Engineer: The target is a bacterial DUF2892 domain-containing protein.

Target sequence: MEPNQLAHDRVREHTAPHVNQQIDRLTRASIAEHVEQGSEAIARRLAELDQEWDVDRALMVNFALAGAATFTAGITRFATSSPFGPRRKGFLYFFGTQLGFLLLHGVAGWCPPASVFRRLGFRTQREIEVERAALRDALSVPVDRRLAAS

Starting binder: MSEEERERERRRRLAEKLFLAGMAFMRMMIDISIGLVALDPDMPPEEKEAFARDMFAFFDEAEERMEEALRQ

Predicted starting complex, target first:
């Protein structure tokens, strides 16, 4: 696997090196484990990788849910209370914070919540592709050639 | 372990991971918004305190409901 595939990953650039190293160790271990188990295990893992939530997807869902909750609260709350009270201003700061981080992620490719998600083990699309590509390469090598190479 | 048991365990781990991510995400949004409120010179101090109390009460309630849902 080419290290340059990860060279310009903005999320990795803003992730603590130890967290990146842990993620990379787990990726390498997963590749080695499934290659050792054989082609059926590789095929199952490839299917799992297709369903894995990358960090961007997880963030996108959280921004959408937070925005939906904030919008719903705004409609129900302001339908029965003064639109000019101080609590409306706090609500707008909360909503603005969500939009600001979403904008930052869209422009810069990362936002502060992404760093937390990385510590929880969410991988980037490029990191998932590293594993997928390695497993596809291993799946295409016939058993006879693997035995001859040993 | 059966294939069905492996899939169920994987979904449970994902759900737990998404729960922790969601709570951490919400807490960060709340903390930043409280900081912005604190910096607003036109907002009375008692309203700043009420906002912070309301946001933490919201967070605690959301966390409790999500933990209850994960137990079921």
């Amino acid at each position: 696997m080419e290290p340059n595939q990860l060279a310009h990953d903005r999320v990795r650039e803003h992730t603590a090196p130890h967290v990146n190293q842990q993620i990379d160790r787990l990726t390498r271990a997963s590749i080695a484990e499934h290659v050792e188990q054989g082609s059926e295990a590789i095929a199952r893992r490839l299917a799992e990788l297709d369903q894995e939530w990358d960090v961007d997807r997880a963030l996108m869902v959280n921004f959408a849910l937070a925005g939906a909750a904030t919008f719903t609260a705004g409609i129900t709350r302001f339908a029965t209370s003064s639109p000019f009270g101080p609590r409306r201003k706090g609500f707008l700061y909360f909503f603005g914070t969500q939009l600001g981080f979403l904008l930052l992620h869209g422009v810069a490719g990362w936002c502060p919540p992404a760093s937390v998600f990385r510590r929880l083990g969410f991988r980037t699309q490029r990191e998932i592709e590293v594993e997928r590509a390695a497993l596809r390469d291993a799946l295409s090598v016939p058993v006879d050639r693997r035995l001859a190479a040993s | 372990m059966s294939e069905e048991e492996r899939e169920r365990e994987r979904r449970r781990r994902l759900a737990e991971k998404l729960f922790l991510a969601g709570m951490a995400f919400m807490r960060m949004m709340i903390d930043i918004s409280i900081g912005l409120v604190a910096l607003d010179p036109d907002m009375p101090p008692e309203e700043k305190e009420a906002f912070a109390r309301d946001m933490f009460a919201f967070f605690d309630e959301a966390e409790e409901r999500m933990e209850e849902a994960l137990r079921q």

Analyst: All structures and effects here are computed, not measured in experiments.

Engineer: What does F25A/D54S do? Binder Phe25 lies against target Leu59, Asn62, Phe63, Pro113 and Phe117, while Asp54 forms a salt bridge with target Arg87.

Analyst: It is predicted to be harmless, and the starting design remains the template, the best so far. Ala25 keeps only Pro113, and Ser54 has no stable partner. New contacts along the binder's first helix may compensate.

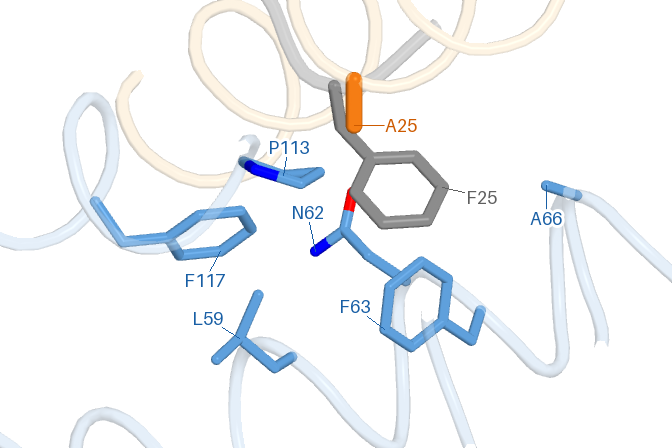
F25A near target Asn62, Phe63 and Pro113, with the old side chain gray, the new one orange and target residues blue. Only one of the repeated predictions is pictured each time, with dashes for its possible hydrogen bonds; the discussion ignores those that don't recur across predictions.

Engineer: And L18F/A21L? Leu18 touches target Trp53 and Phe122, and Ala21 meets Phe117 and Phe122.

Analyst: That is a large predicted loss. No reliable bound arrangement emerges, so crowding by the bigger side chains is only a guess.

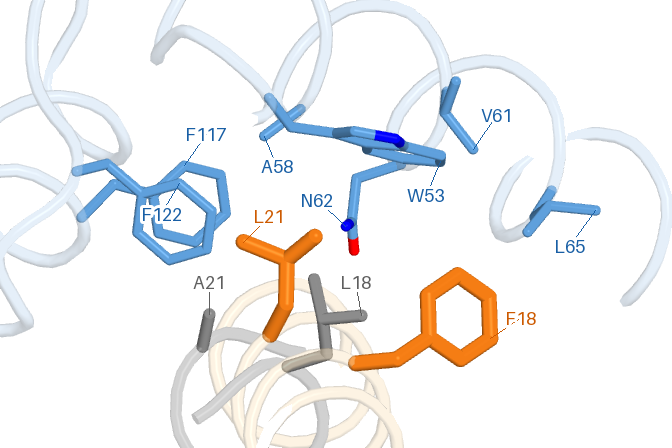
L18F and A21L near target Trp53, Phe117 and Phe122.

Engineer: What about A21G/F25N/M26I? Ala21 and Phe25 share target Phe117, and Met26 touches Ala66 and Phe94.

Analyst: It comes out ahead in the prediction and becomes the template. Gly21 grazes target Asn62, Val116, Phe117 and Leu120, Asn25 meets Asn62 and Pro113, and Ile26 brushes Phe94. Binder Arg10 gains a salt bridge to target Glu48. Less bulk may let the helix settle better, though no swap can be credited alone.

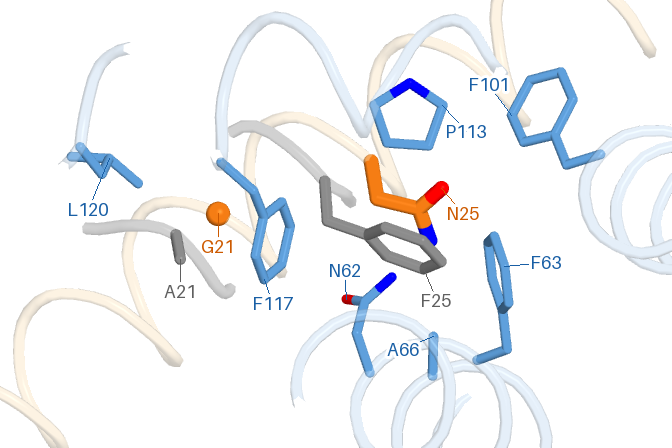
A21G and F25N near target Asn62, Pro113 and Phe117.

Engineer: Next is L14F/N25K/M29A. Leu14 touches target Trp53 and Phe122, Asn25 touches Asn62 and Pro113, and Met29 reaches Phe94, Thr97, Gln98 and Phe101.

Analyst: The variant is predicted to be harmful. Phe14 keeps the same partners, and Lys25 adds target Phe63 and a hydrogen bond to Gln98, but Ala29 falls short of Phe101. Lost packing or a charge in greasy surroundings could be responsible.

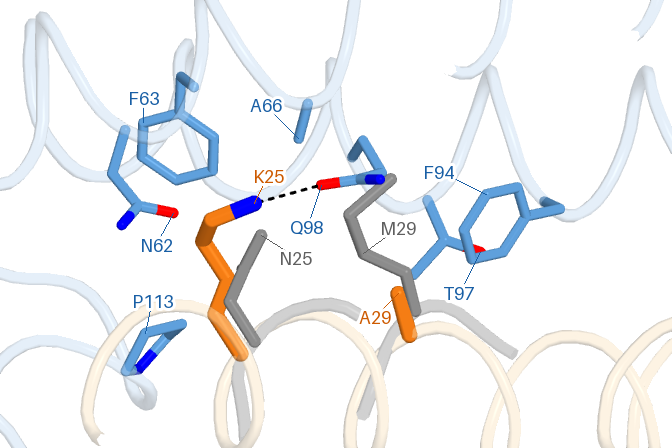
N25K and M29A near target Phe63, Phe94 and Gln98.

Engineer: How does E7D/A24S/N25S fare? Glu7 skims target Gln51, Ala24 rests on Val116, and Asn25 on Asn62 and Pro113.

Analyst: The prediction is essentially unchanged, so the template stays. Asp7 has no lasting contact, while both serines keep the old partners and Ser25 hydrogen-bonds to target Asn62. Small polar groups seem tolerated here.

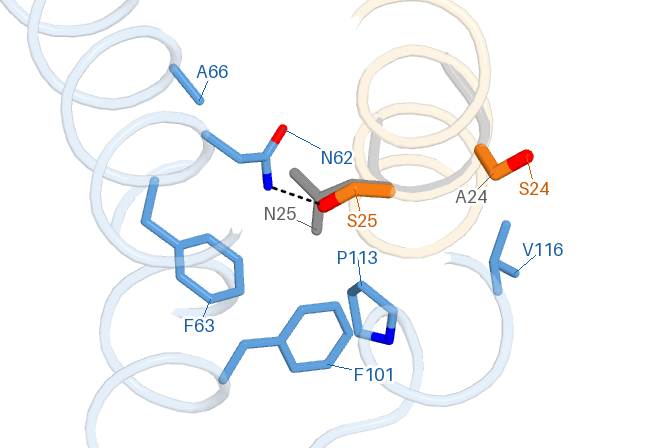
A24S and N25S near target Asn62, Pro113 and Val116.

Engineer: And L18V/I32Q? Leu18 now spans target Trp53, Ala58 and Phe122, and Ile32 touches Thr97 and Phe101.

Analyst: This one comes out behind in the prediction. Val18 retains only Trp53, and Gln32 only Thr97. Shortening one side chain and making the other polar probably weakens hydrophobic packing.

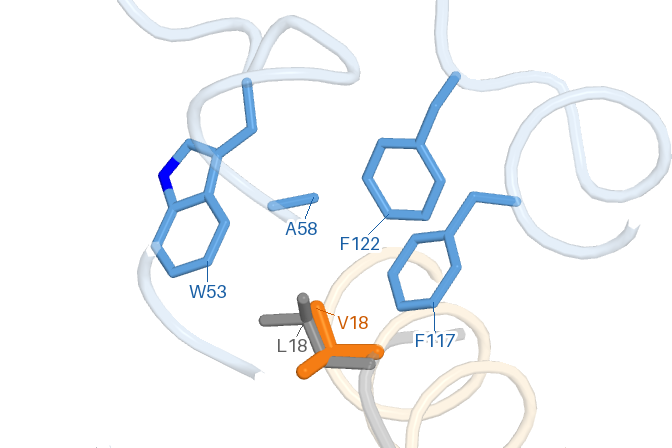
L18V near target Trp53, Ala58 and Phe122.

Engineer: What happens with M43F/F58M? Met43, in the binder's loop, grazes target Gly90, and Phe58, in its second helix, touches Ala73.

Analyst: The pair gives a predicted gain and is carried forward. Phe43 and its neighbor Pro44 settle on target Pro86, while Met58 reaches Thr70, Ala73, Gly74 and Phe94. Flexible methionine may follow this surface better than a rigid ring, although the loop could contribute too.

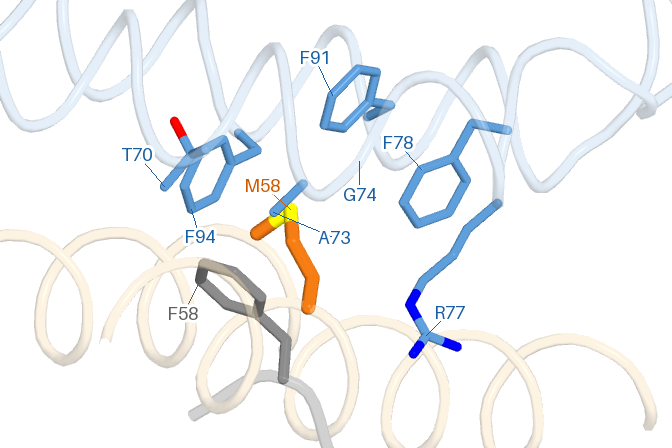
F58M near target Thr70, Ala73, Gly74 and Phe94.

Engineer: Then L36M/R65I? Leu36 lies on target Tyr93. Arg65 touches Ala69, Thr72 and Ala73, with a hydrogen bond to Thr72.

Analyst: These swaps are predicted to be helpful and join the template. Both keep their partners, though the hydrogen bond disappears. The contacts don't explain the gain, but isoleucine plausibly suits an alanine-rich patch better than charged arginine.

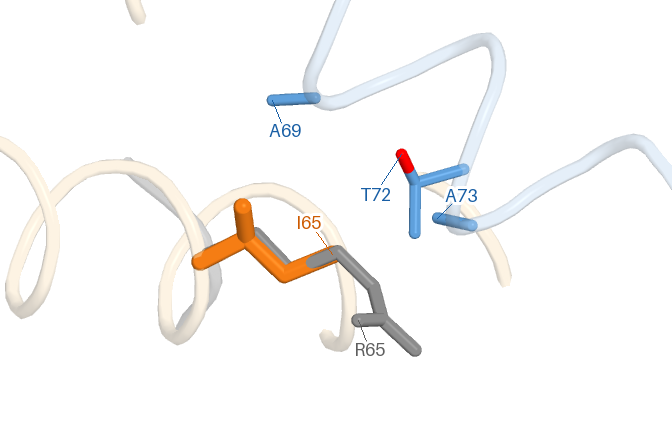
R65I near target Ala69, Thr72 and Ala73.

Engineer: What about F43W/M55V? Phe43 sits on target Pro86, and Met55 on Phe78 and Phe94.

Analyst: Together they bring a predicted loss. Trp43 spreads over target Pro86, Arg87, Lys89 and Gly90, but Val55 loses its hold, and binder Asp40 and Pro44 lose packing. Valine may be too short, or tryptophan may displace the loop.

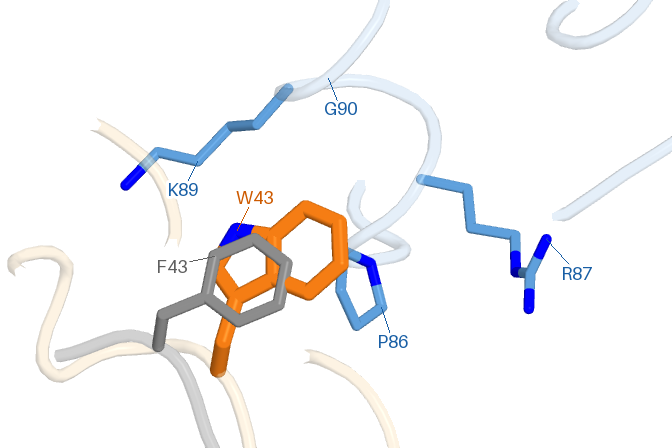
F43W near target Pro86, Arg87, Lys89 and Gly90.

Engineer: And D54F/M66F? Asp54 touches target Phe78 and pairs with Arg87, while Met66 meets Leu65 and Ala69.

Analyst: In the prediction, it comes out behind. Phe54 lies on target Arg77 and Phe78, and binder Phe66 keeps only Leu65. Binder Phe51 and Met55 lose target Phe78, so the rings may disrupt neighboring packing. The salt bridge is a less convincing cause, since the D54S variant manages without it.

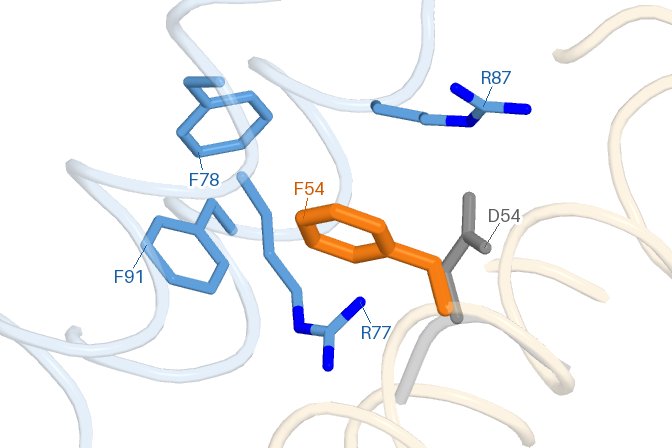
D54F near target Arg77, Phe78 and Arg87.

Engineer: How about R10E/M28F? Arg10 pairs with target Glu48, and Met28 touches Phe101, Pro112 and Pro113.

Analyst: That combination is predicted to be harmful. Phe28 keeps the same partners, but Glu10 puts a negative charge beside target Glu48. Repulsion replacing attraction is the likelier cause, though it isn't isolated.

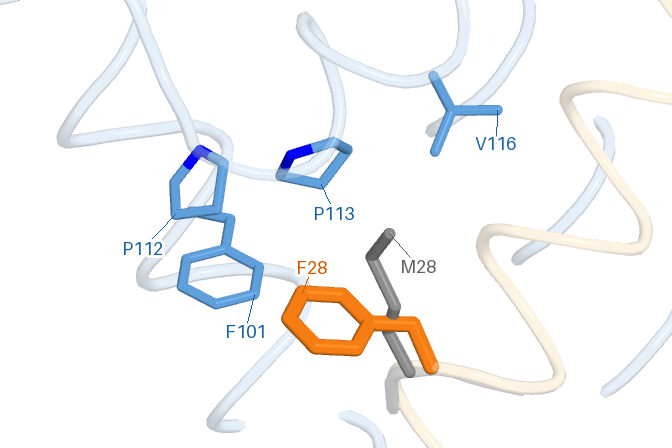
M28F near target Phe101, Pro112 and Pro113.

Engineer: Next comes F43W/E47W/M66F. Phe43 and Glu47 both touch target Pro86, and Met66 lies on Leu65 and Ala69.

Analyst: The predicted loss is large. Both tryptophans touch Pro86 and Trp43 adds Gly90, yet binder Pro44 loses Pro86 and Asp40 stops packing against Tyr93. Binder Phe66 trades target Ala69 for Ala66. The loop may be overcrowded, but M66F is also suspect.

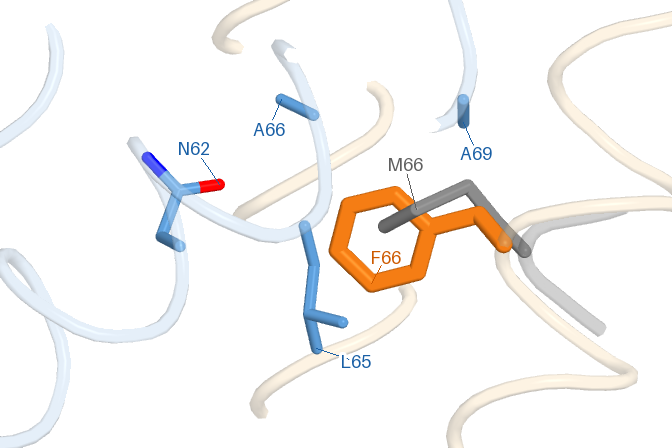
M66F near target Leu65, Ala66 and Ala69.

Engineer: And E7Q/M58E? Glu7 has no stable partner, while Met58 nestles among target Thr70, Ala73, Gly74, Phe78 and Phe94.

Analyst: It falls behind in the prediction. Neither new residue holds a contact, and binder Ile26 and Phe51 lose packing too. Glutamate probably fares poorly in this largely nonpolar site, where its charge would have to shed water.

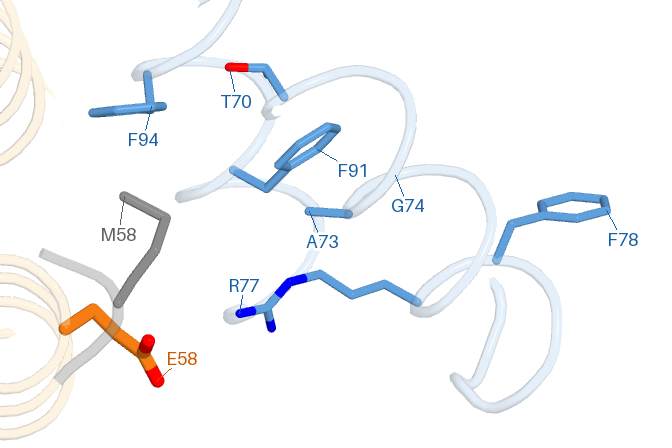
M58E near target Thr70, Ala73, Phe78 and Phe94.

Engineer: What does N25S/I30L give? Asn25 touches target Asn62 and Pro113, and Ile30 rests on Phe94.

Analyst: It gives a predicted loss. Ser25 again hydrogen-bonds to Asn62, but Leu30 only brushes Phe94, and binder Met58 loses target Phe78. Since an earlier variant tolerates N25S, leucine's different branching is the more plausible cause.

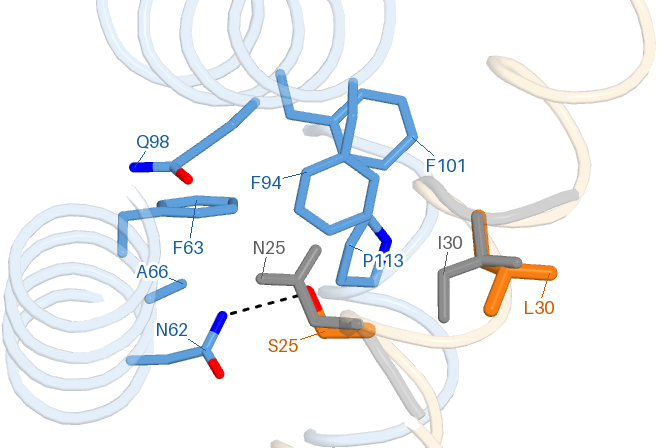
N25S and I30L near target Asn62, Phe94 and Pro113.

Engineer: What about G21F/F43L? Gly21 skims target Asn62, Val116, Phe117 and Leu120, and Phe43 sits on Pro86.

Analyst: This variant comes out far behind in the prediction. Leu43 keeps Pro86, and Phe21 presses on target Asn62, Phe63, Pro113, Val116 and Phe117. Despite new backbone hydrogen bonds to Asn62, binder Leu18, Leu20 and Ala24 lose target Phe122, Leu120 and Val116, respectively. The ring probably shifts the helix, consistent with the variant carrying A21L.

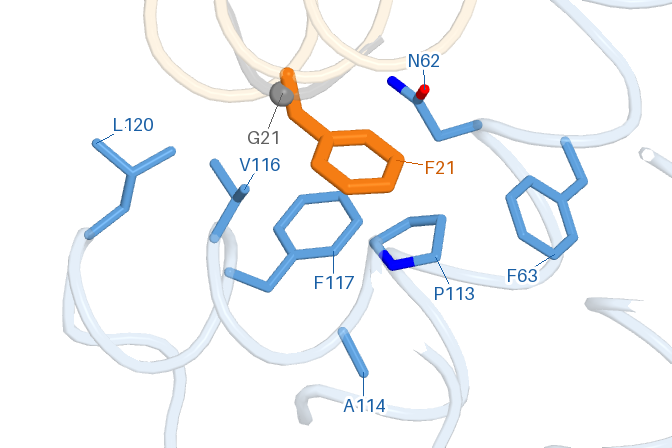
G21F near target Asn62, Val116, Phe117 and Leu120.

Engineer: And V37T/P44S? Val37 touches target Tyr93, and Pro44 touches Pro86.

Analyst: The pair is predicted to be harmless, and the template stands. Thr37, shaped like valine, keeps Tyr93. Ser44 lets go of Pro86, perhaps offset by a new salt bridge from binder Asp42 to target Lys89.

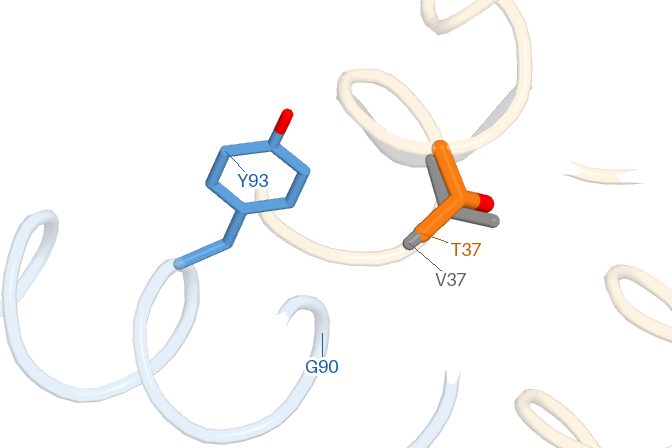
V37T near target Gly90 and Tyr93.

Engineer: Which design is best overall?

Analyst: The one combining A21G/F25N/M26I, M43F/F58M and L36M/R65I. It comes out far ahead of the start in the prediction, with a confidently modelled interface.

Final binder: MSEEERERERRRRLAEKLFLGGMANIRMMIDISIGMVALDPDFPPEEKEAFARDMFAMFDEAEEIMEEALRQ

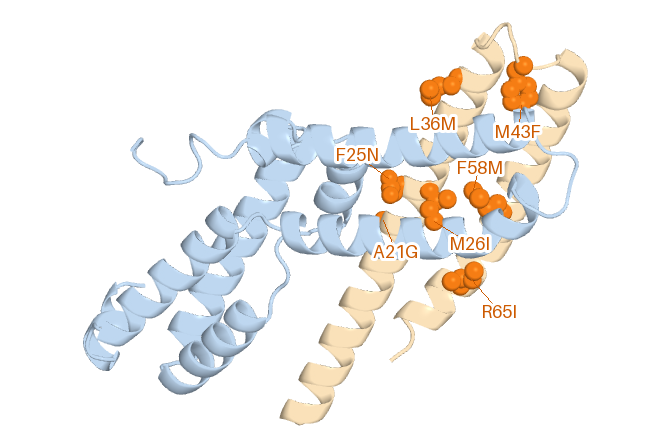
The final complex, with the target pale blue, the binder pale orange and changed side chains as orange spheres.

Engineer: So what does this target want from a binder?

Analyst: The predictions favor hydrophobic side chains of moderate size along both helices, though grouped swaps leave individual roles uncertain. On the first helix, that means Leu18 against target Trp53 and Phe122, Met29 and Ile32 against Phe101, and Ile30 against Phe94. Binder position 21 should stay tiny, while 25 accepts a small polar residue. On the second, they favor methionines at 55 and 58 by target Phe78 and Phe94, and isoleucine at 65 by Ala69 and Ala73.

At the edges, they favor binder Phe43 on target Pro86 and a positive charge at 10 facing target Glu48. They argue against bulk at binder position 21, negative charge at 10 or 58, shortening the central hydrophobic side chains, and adding large rings at the loop or at 54 and 66 that cost neighboring residues their fit.